A methionine lies on a helix of the target, a DinB family protein from Actinomycetes, with side chains from three helices of a 74-residue minibinder gathered around it.

Target sequence: MPTIAWLTWHIGWWWSVATDHAEGRPARQRTEVGWPGEGATVGWLRDLRAGWLAYLDRLTDADLDAAASFPWPADSGHPVAHLLGWVNAELMKNAAEIGQLRLLRAAQAP

Starting binder: RRRRILAHAKNLKSFLKFLLEEIFENLDKILNGSDDDDAEGFFEDIEEIFEDLIEAFDDDDDFIEFFFEFFRDA

Computed backbone of the complex, before any changes:
Amino acid sequence: MPTIAWLTWHIGWWWSVATDHAEGRPARQRTEVGWPGEGATVGWLRDLRAGWLAYLDRLTDADLDAAASFPWPADSGHPVAHLLGWVNAELMKNAAEIGQLRLLRAAQAP
Amino acid sequence: RRRRILAHAKNLKSFLKFLLEEIFENLDKILNGSDDDDAEGFFEDIEEIFEDLIEAFDDDDDFIEFFFEFFRDA
């Protein structure tokens, strides 16, 4: 079962690697995305979000139809629009999982 | 609820950016431990965002199929 620490790391991983691919950089490996600890997590995610949003701001409507090379191979037929939607889907799933874990812990109060 | 910009259709990027910001705002609240009384509001907001994301790709059967498989297993 994923922990809140893992879920927040996973959100950060998505933005880190998706931005690397989107900007043509060599993508970071999983071991290169370090979780900064509970107290630093929100700030870290906010910084990664800002980088991803900056990429979105540079896209044109035509760019959304271009072939995406991540998370699918470039010849898969998936456009950049699918990458954008999928980053949202992953974020939304992990956010809901964090909320469920918070509810579960509240129900188990000491 | 908030008026969605999906009805305008020609700004998919702006709509996805809006949804991402809404998801993170809700996440920020829950991570900071801000308010157990707001848990139902959190899930209501998440459900709305889920519906909005589906609407953003309403005519895209490949994305929608992939999306439902992803959330069905969750």

That methionine is M92. The starting binder's second helix ran past target W15, R49 and L53, its third covered the stretch from A81 to L103, and its fourth lay against W86 and K93. All structures and binding effects here came from computer models, and none was measured. Substitutions always refer to the binder.

## Trial 1

When L20->T + F63->L was introduced into the starting design, predicted binding declined. On the second helix, threonine kept target R49 and L53 and hydrogen-bonded to N88, but no longer reached W15. On the fourth, leucine kept target H82 and W86 but lost G85. Either smaller side chain may have covered too little surface, and the pair was dropped.

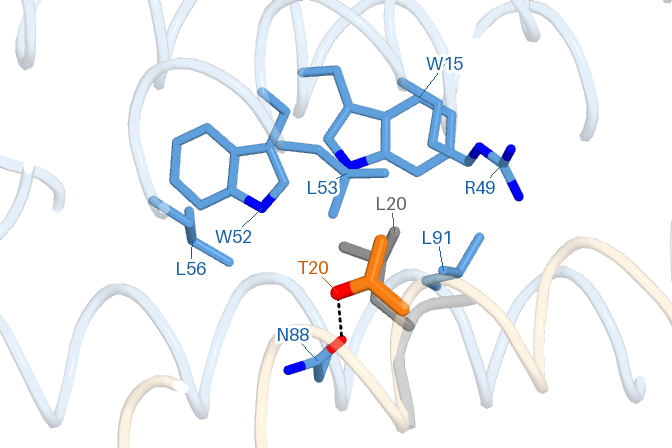
L20->T near target W15, R49, L53 and N88, with the old side chain gray, the new one orange and target residues blue. In every panel, a dashed line is a polar contact in that particular model; the text follows the consensus of the predictions, so the two can differ.

## Trial 2

With F67->L in the starting design, binding was expected to improve. The fourth-helix phenylalanine had touched target W86, A89 and M92, whereas leucine touched only W86. Lost contacts do not explain a gain, though a smaller residue may have eased crowding. This became the best design so far.

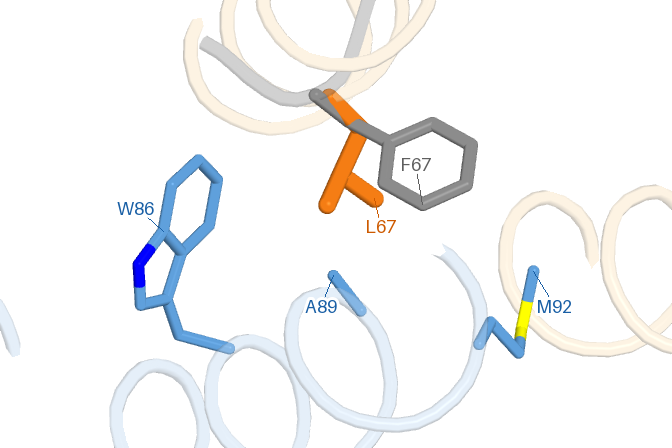
F67->L beside target W86, A89 and M92.

## Trial 3

L53->F + F63->N likely made a much looser binder than the best design so far. The new third-helix ring kept target A89 and exchanged N88 for G85 and M92. Asparagine hydrogen-bonded to target H82 but gave up the packing against H82 and W86, plausibly a poor trade. Neither substitution was kept.

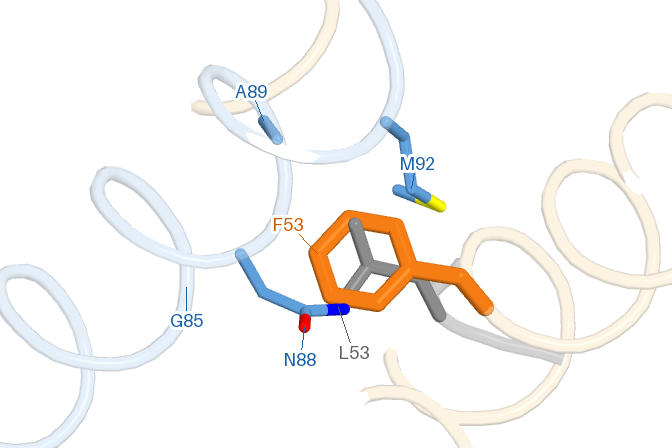
L53->F among target G85, N88, A89 and M92.

## Trial 4

For predicted binding, E21->P + I23->H + F43->Q was very harmful, and the trio was discarded. Binder E21 had only grazed target L53, I23 had rested on N88, L91 and M92, and F43 on G99, Q100 and L103. The variant could not be placed reliably, so its contacts were unknown. Proline may have disrupted the second helix, though the other substitutions also made hydrophobic positions polar.

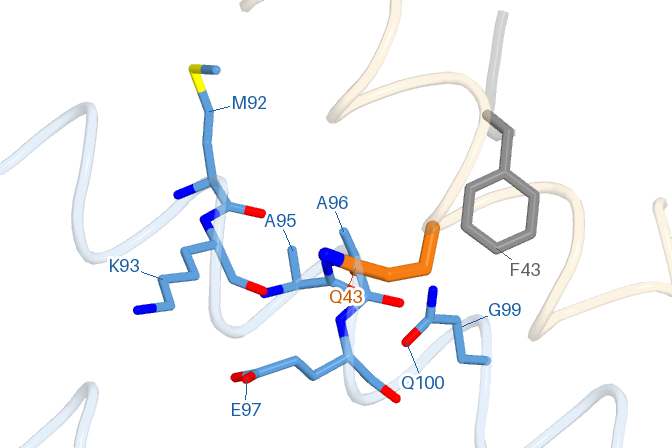
F43->Q near target A96, G99 and Q100, with the variant laid onto the earlier design's pose.

## Trial 5

When F50->Y + D60->S was applied, computed binding went down sharply. Tyrosine lay against target M92 as phenylalanine had, while serine, in the loop after the third helix, lost the aspartate's hydrogen bond to target H82. That loss or an awkwardly buried tyrosine hydroxyl could have been responsible. Both were set aside.

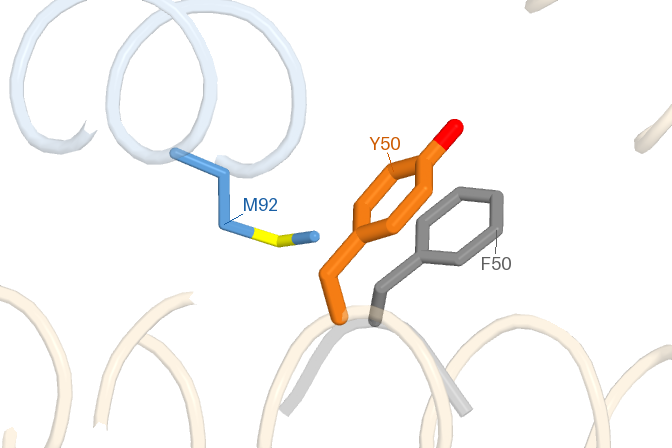
F50->Y next to target M92.

## Trial 6

In silico, F24->Q lowered affinity. From the second helix, phenylalanine had spanned target W15, L45, R46 and R49, and glutamine retained only R49. Arginine's hydrocarbon stem can form part of a hydrophobic pocket, and this one probably needed a broad nonpolar partner. F24 stayed.

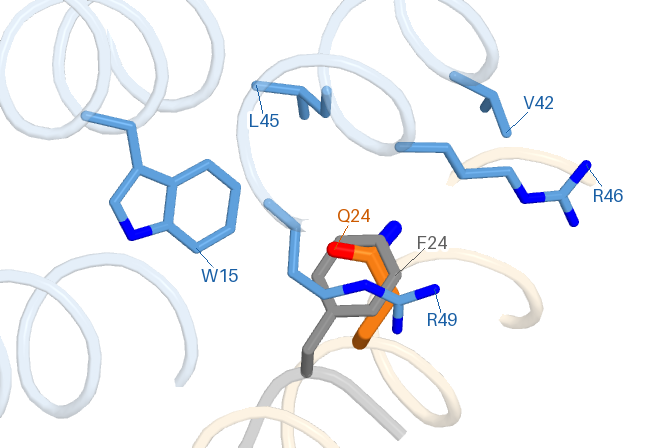
F24->Q among target W15, L45, R46 and R49.

## Trial 7

When N32->Q + A39->I + F43->V entered the best design so far, modelled binding improved. Binder residue 32 remained peripheral, brushing target V42 and now R46. On the third helix, isoleucine added target G99 and R102 to alanine's contact with L103, while valine released L103 but kept G99 and Q100. Shifting bulk by one helical turn may have improved the fit. All three were carried forward.

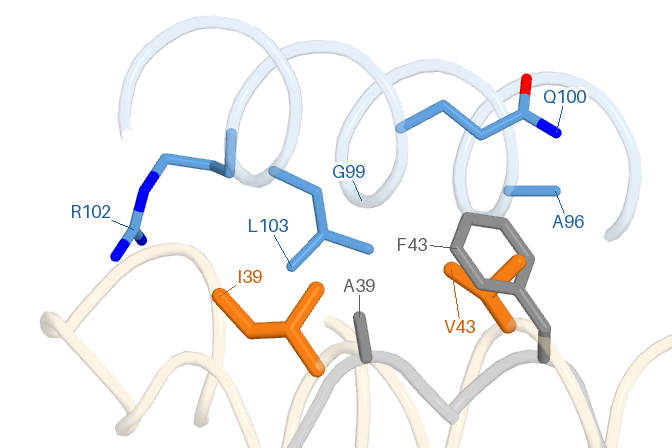
F43->V and A39->I facing target G99, Q100, R102 and L103.

## Trial 8

With L16->Q + F66->Q, binding was predicted to strengthen. On the second helix, Q16 preserved leucine's packing on target L84 and its backbone hydrogen bond to N88, and added a side-chain bond to N88. Amides pair well because each can donate and accept. Q66 largely withdrew from target W72 and W86, while binder F63 picked up W72. Either substitution could have helped, and both were retained.

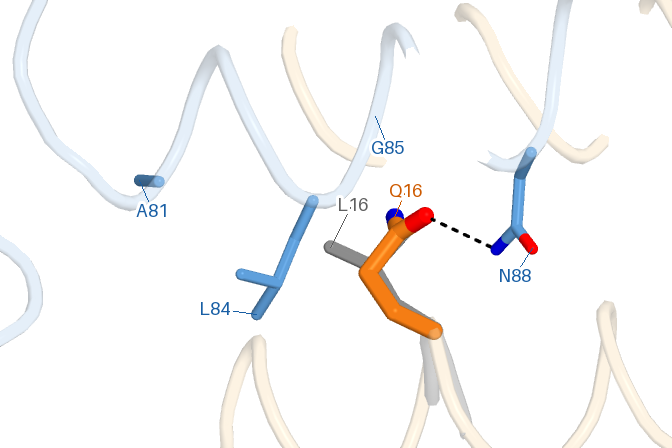
L16->Q beside target L84 and N88.

## Trial 9

I30->F likely left the binder looser than the best design so far. Near the end of the second helix, both residues touched target G99 and made a backbone hydrogen bond to R102. The contacts did not explain the decline, and isoleucine stayed.

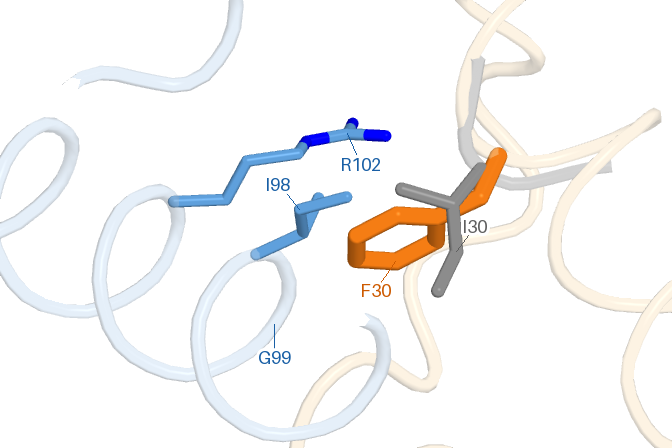
I30->F near target I98, G99 and R102.

## Trial 10

L19->F + E21->L was strongly detrimental to predicted binding. On the second helix, residue 19 went from skimming target N88 to resting on M92. E21, which by now formed a salt bridge with target R49, became a leucine that scarcely met R49 or L53. Losing the charge pair may have hurt, as may crowding at M92. The pair was dropped.

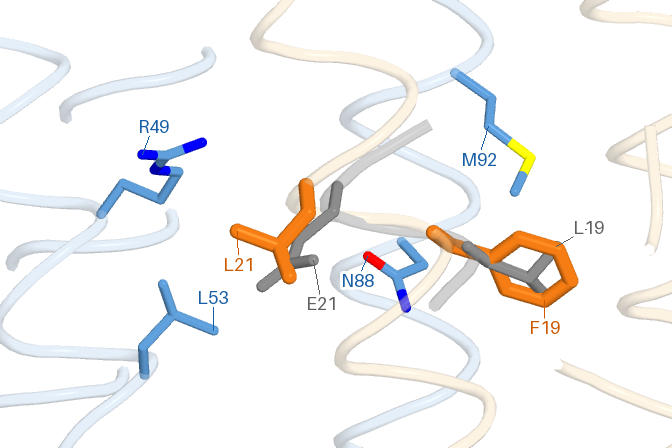
E21->L and L19->F near target R49, L53, N88 and M92.

## Trial 11

Applying I23->T + F50->I made computed binding go up. Threonine still touched target L91 and M92, and isoleucine still touched M92, which binder L19 now also reached. Smaller side chains may have let the second and third helices settle around the methionine, although their separate effects were unknown. This became the best design so far.

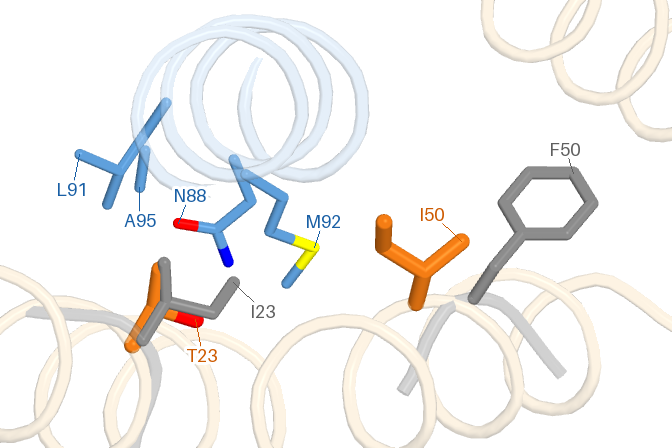
I23->T and F50->I around target L91 and M92.

## Trial 12

In silico, F15->K left affinity essentially unaltered. Neither side chain at this second-helix position made lasting contact with the target, which probably explains why so large a chemical change mattered so little. It was not adopted.

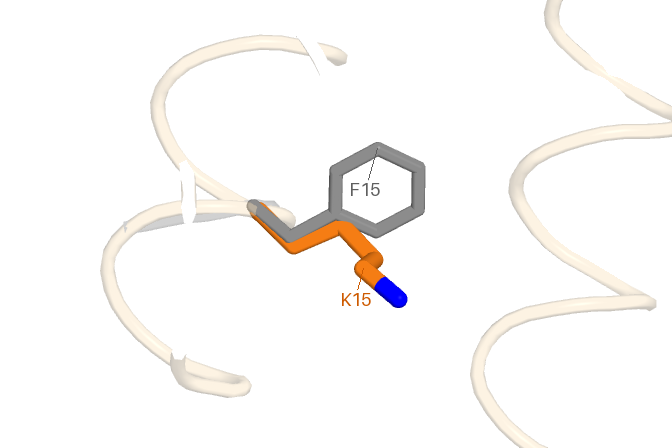
F15->K, with no target residue close enough to be drawn.

## Trial 13

When K29->I + F70->L was introduced, predicted binding held steady. Binder residue 29 lost only a glancing contact with target R102. On the fourth helix, leucine reproduced phenylalanine's packing on target W86, A89, E90 and K93 and its backbone bond to K93, suggesting that a ring was dispensable there. Neither was carried forward.

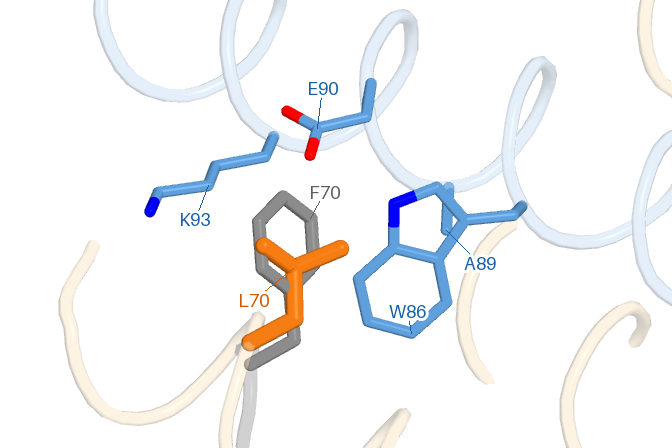
F70->L against target W86, A89, E90 and K93.

## Trial 14

With I30->R, binding was expected to weaken. Isoleucine had nestled against target I98 and G99 and bonded through its backbone to R102, whereas arginine hardly touched R102 and lost the rest. Like charges may have repelled, but since phenylalanine also fared worse, a compact hydrophobic shape seemed the broader preference. I30 remained.

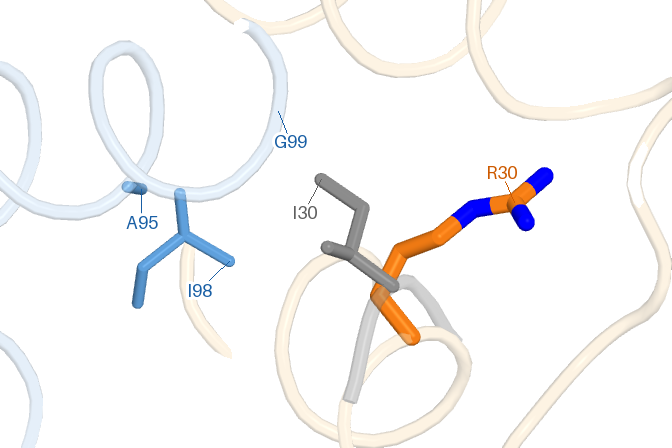
I30->R near target A95, I98 and G99.

## Trial 15

L12->F + D60->K + F63->M likely made the binder far looser than the best design so far. Second-helix residue 12 kept target A81 but traded L64 for L84. Lysine lost the hydrogen bond to target H82, and methionine kept H82 while losing W72 and W86. Weakening this aromatic patch was a plausible cause, though no substitution was isolated. All were discarded.

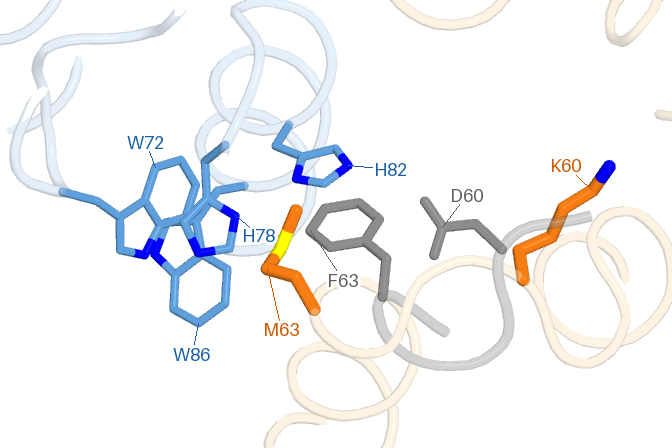
F63->M and D60->K near target W72, H78, H82 and W86.

## Trial 16

For modelled binding, D35->S was inconsequential. In the loop after the second helix, aspartate had formed a salt bridge with target R102, and serine made no stable contact. Such bridges often contribute little when water competes for both charges, which may have applied here. D35 stayed.

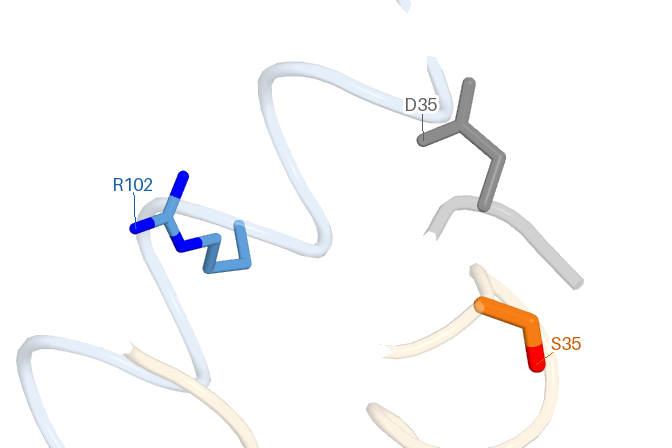
D35->S near target R102.

## The final design

The best design overall came from trial 11 and carried L16->Q + I23->T + N32->Q + A39->I + F43->V + F50->I + F66->Q + F67->L. It was predicted to bind far better than the start, with a confidently modelled interface.

Final binder: RRRRILAHAKNLKSFQKFLLEETFENLDKILQGSDDDDIEGFVEDIEEIIEDLIEAFDDDDDFIEQLFEFFRDA

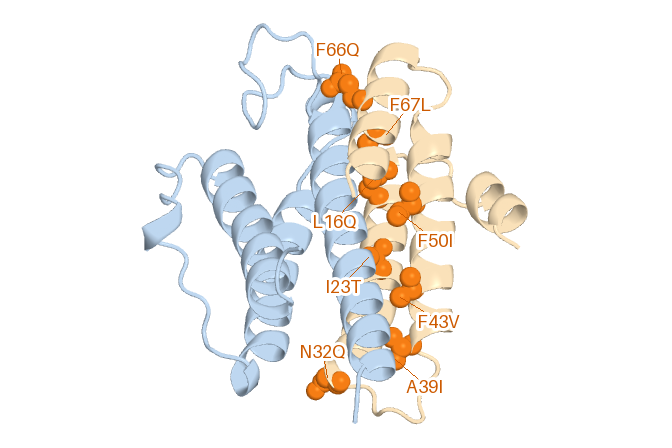
The whole final complex, with the target pale blue, the binder pale orange and side chains that differ from the start as orange spheres.

## What the target wants

The predictions favored a broad hydrophobic residue at binder position 24, against target W15, L45, R46 and R49, and a compact one at 30, beside target I98 and G99. Around target W86 and M92, leucine was preferred to phenylalanine at binder 67. These preferences had the clearest support, coming from single substitutions.

Combined substitutions favored modest side chains at binder 23 and 50 around target M92, isoleucine at 39 with valine at 43 over target G99 to L103, and glutamine at 16 facing target N88. They also supported keeping binder L20 on target W15, E21 opposite R49, D60 bonded to H82 and F63 against W86, although none was tested alone. Binder positions 15, 29, 35 and 70 tolerated the changes tried.

The models argued against glutamine at binder 24 and a ring or positive charge at 30. More tentatively, they discouraged proline within the second helix, added bulk around target M92, and giving up the contacts at target H82 and W86.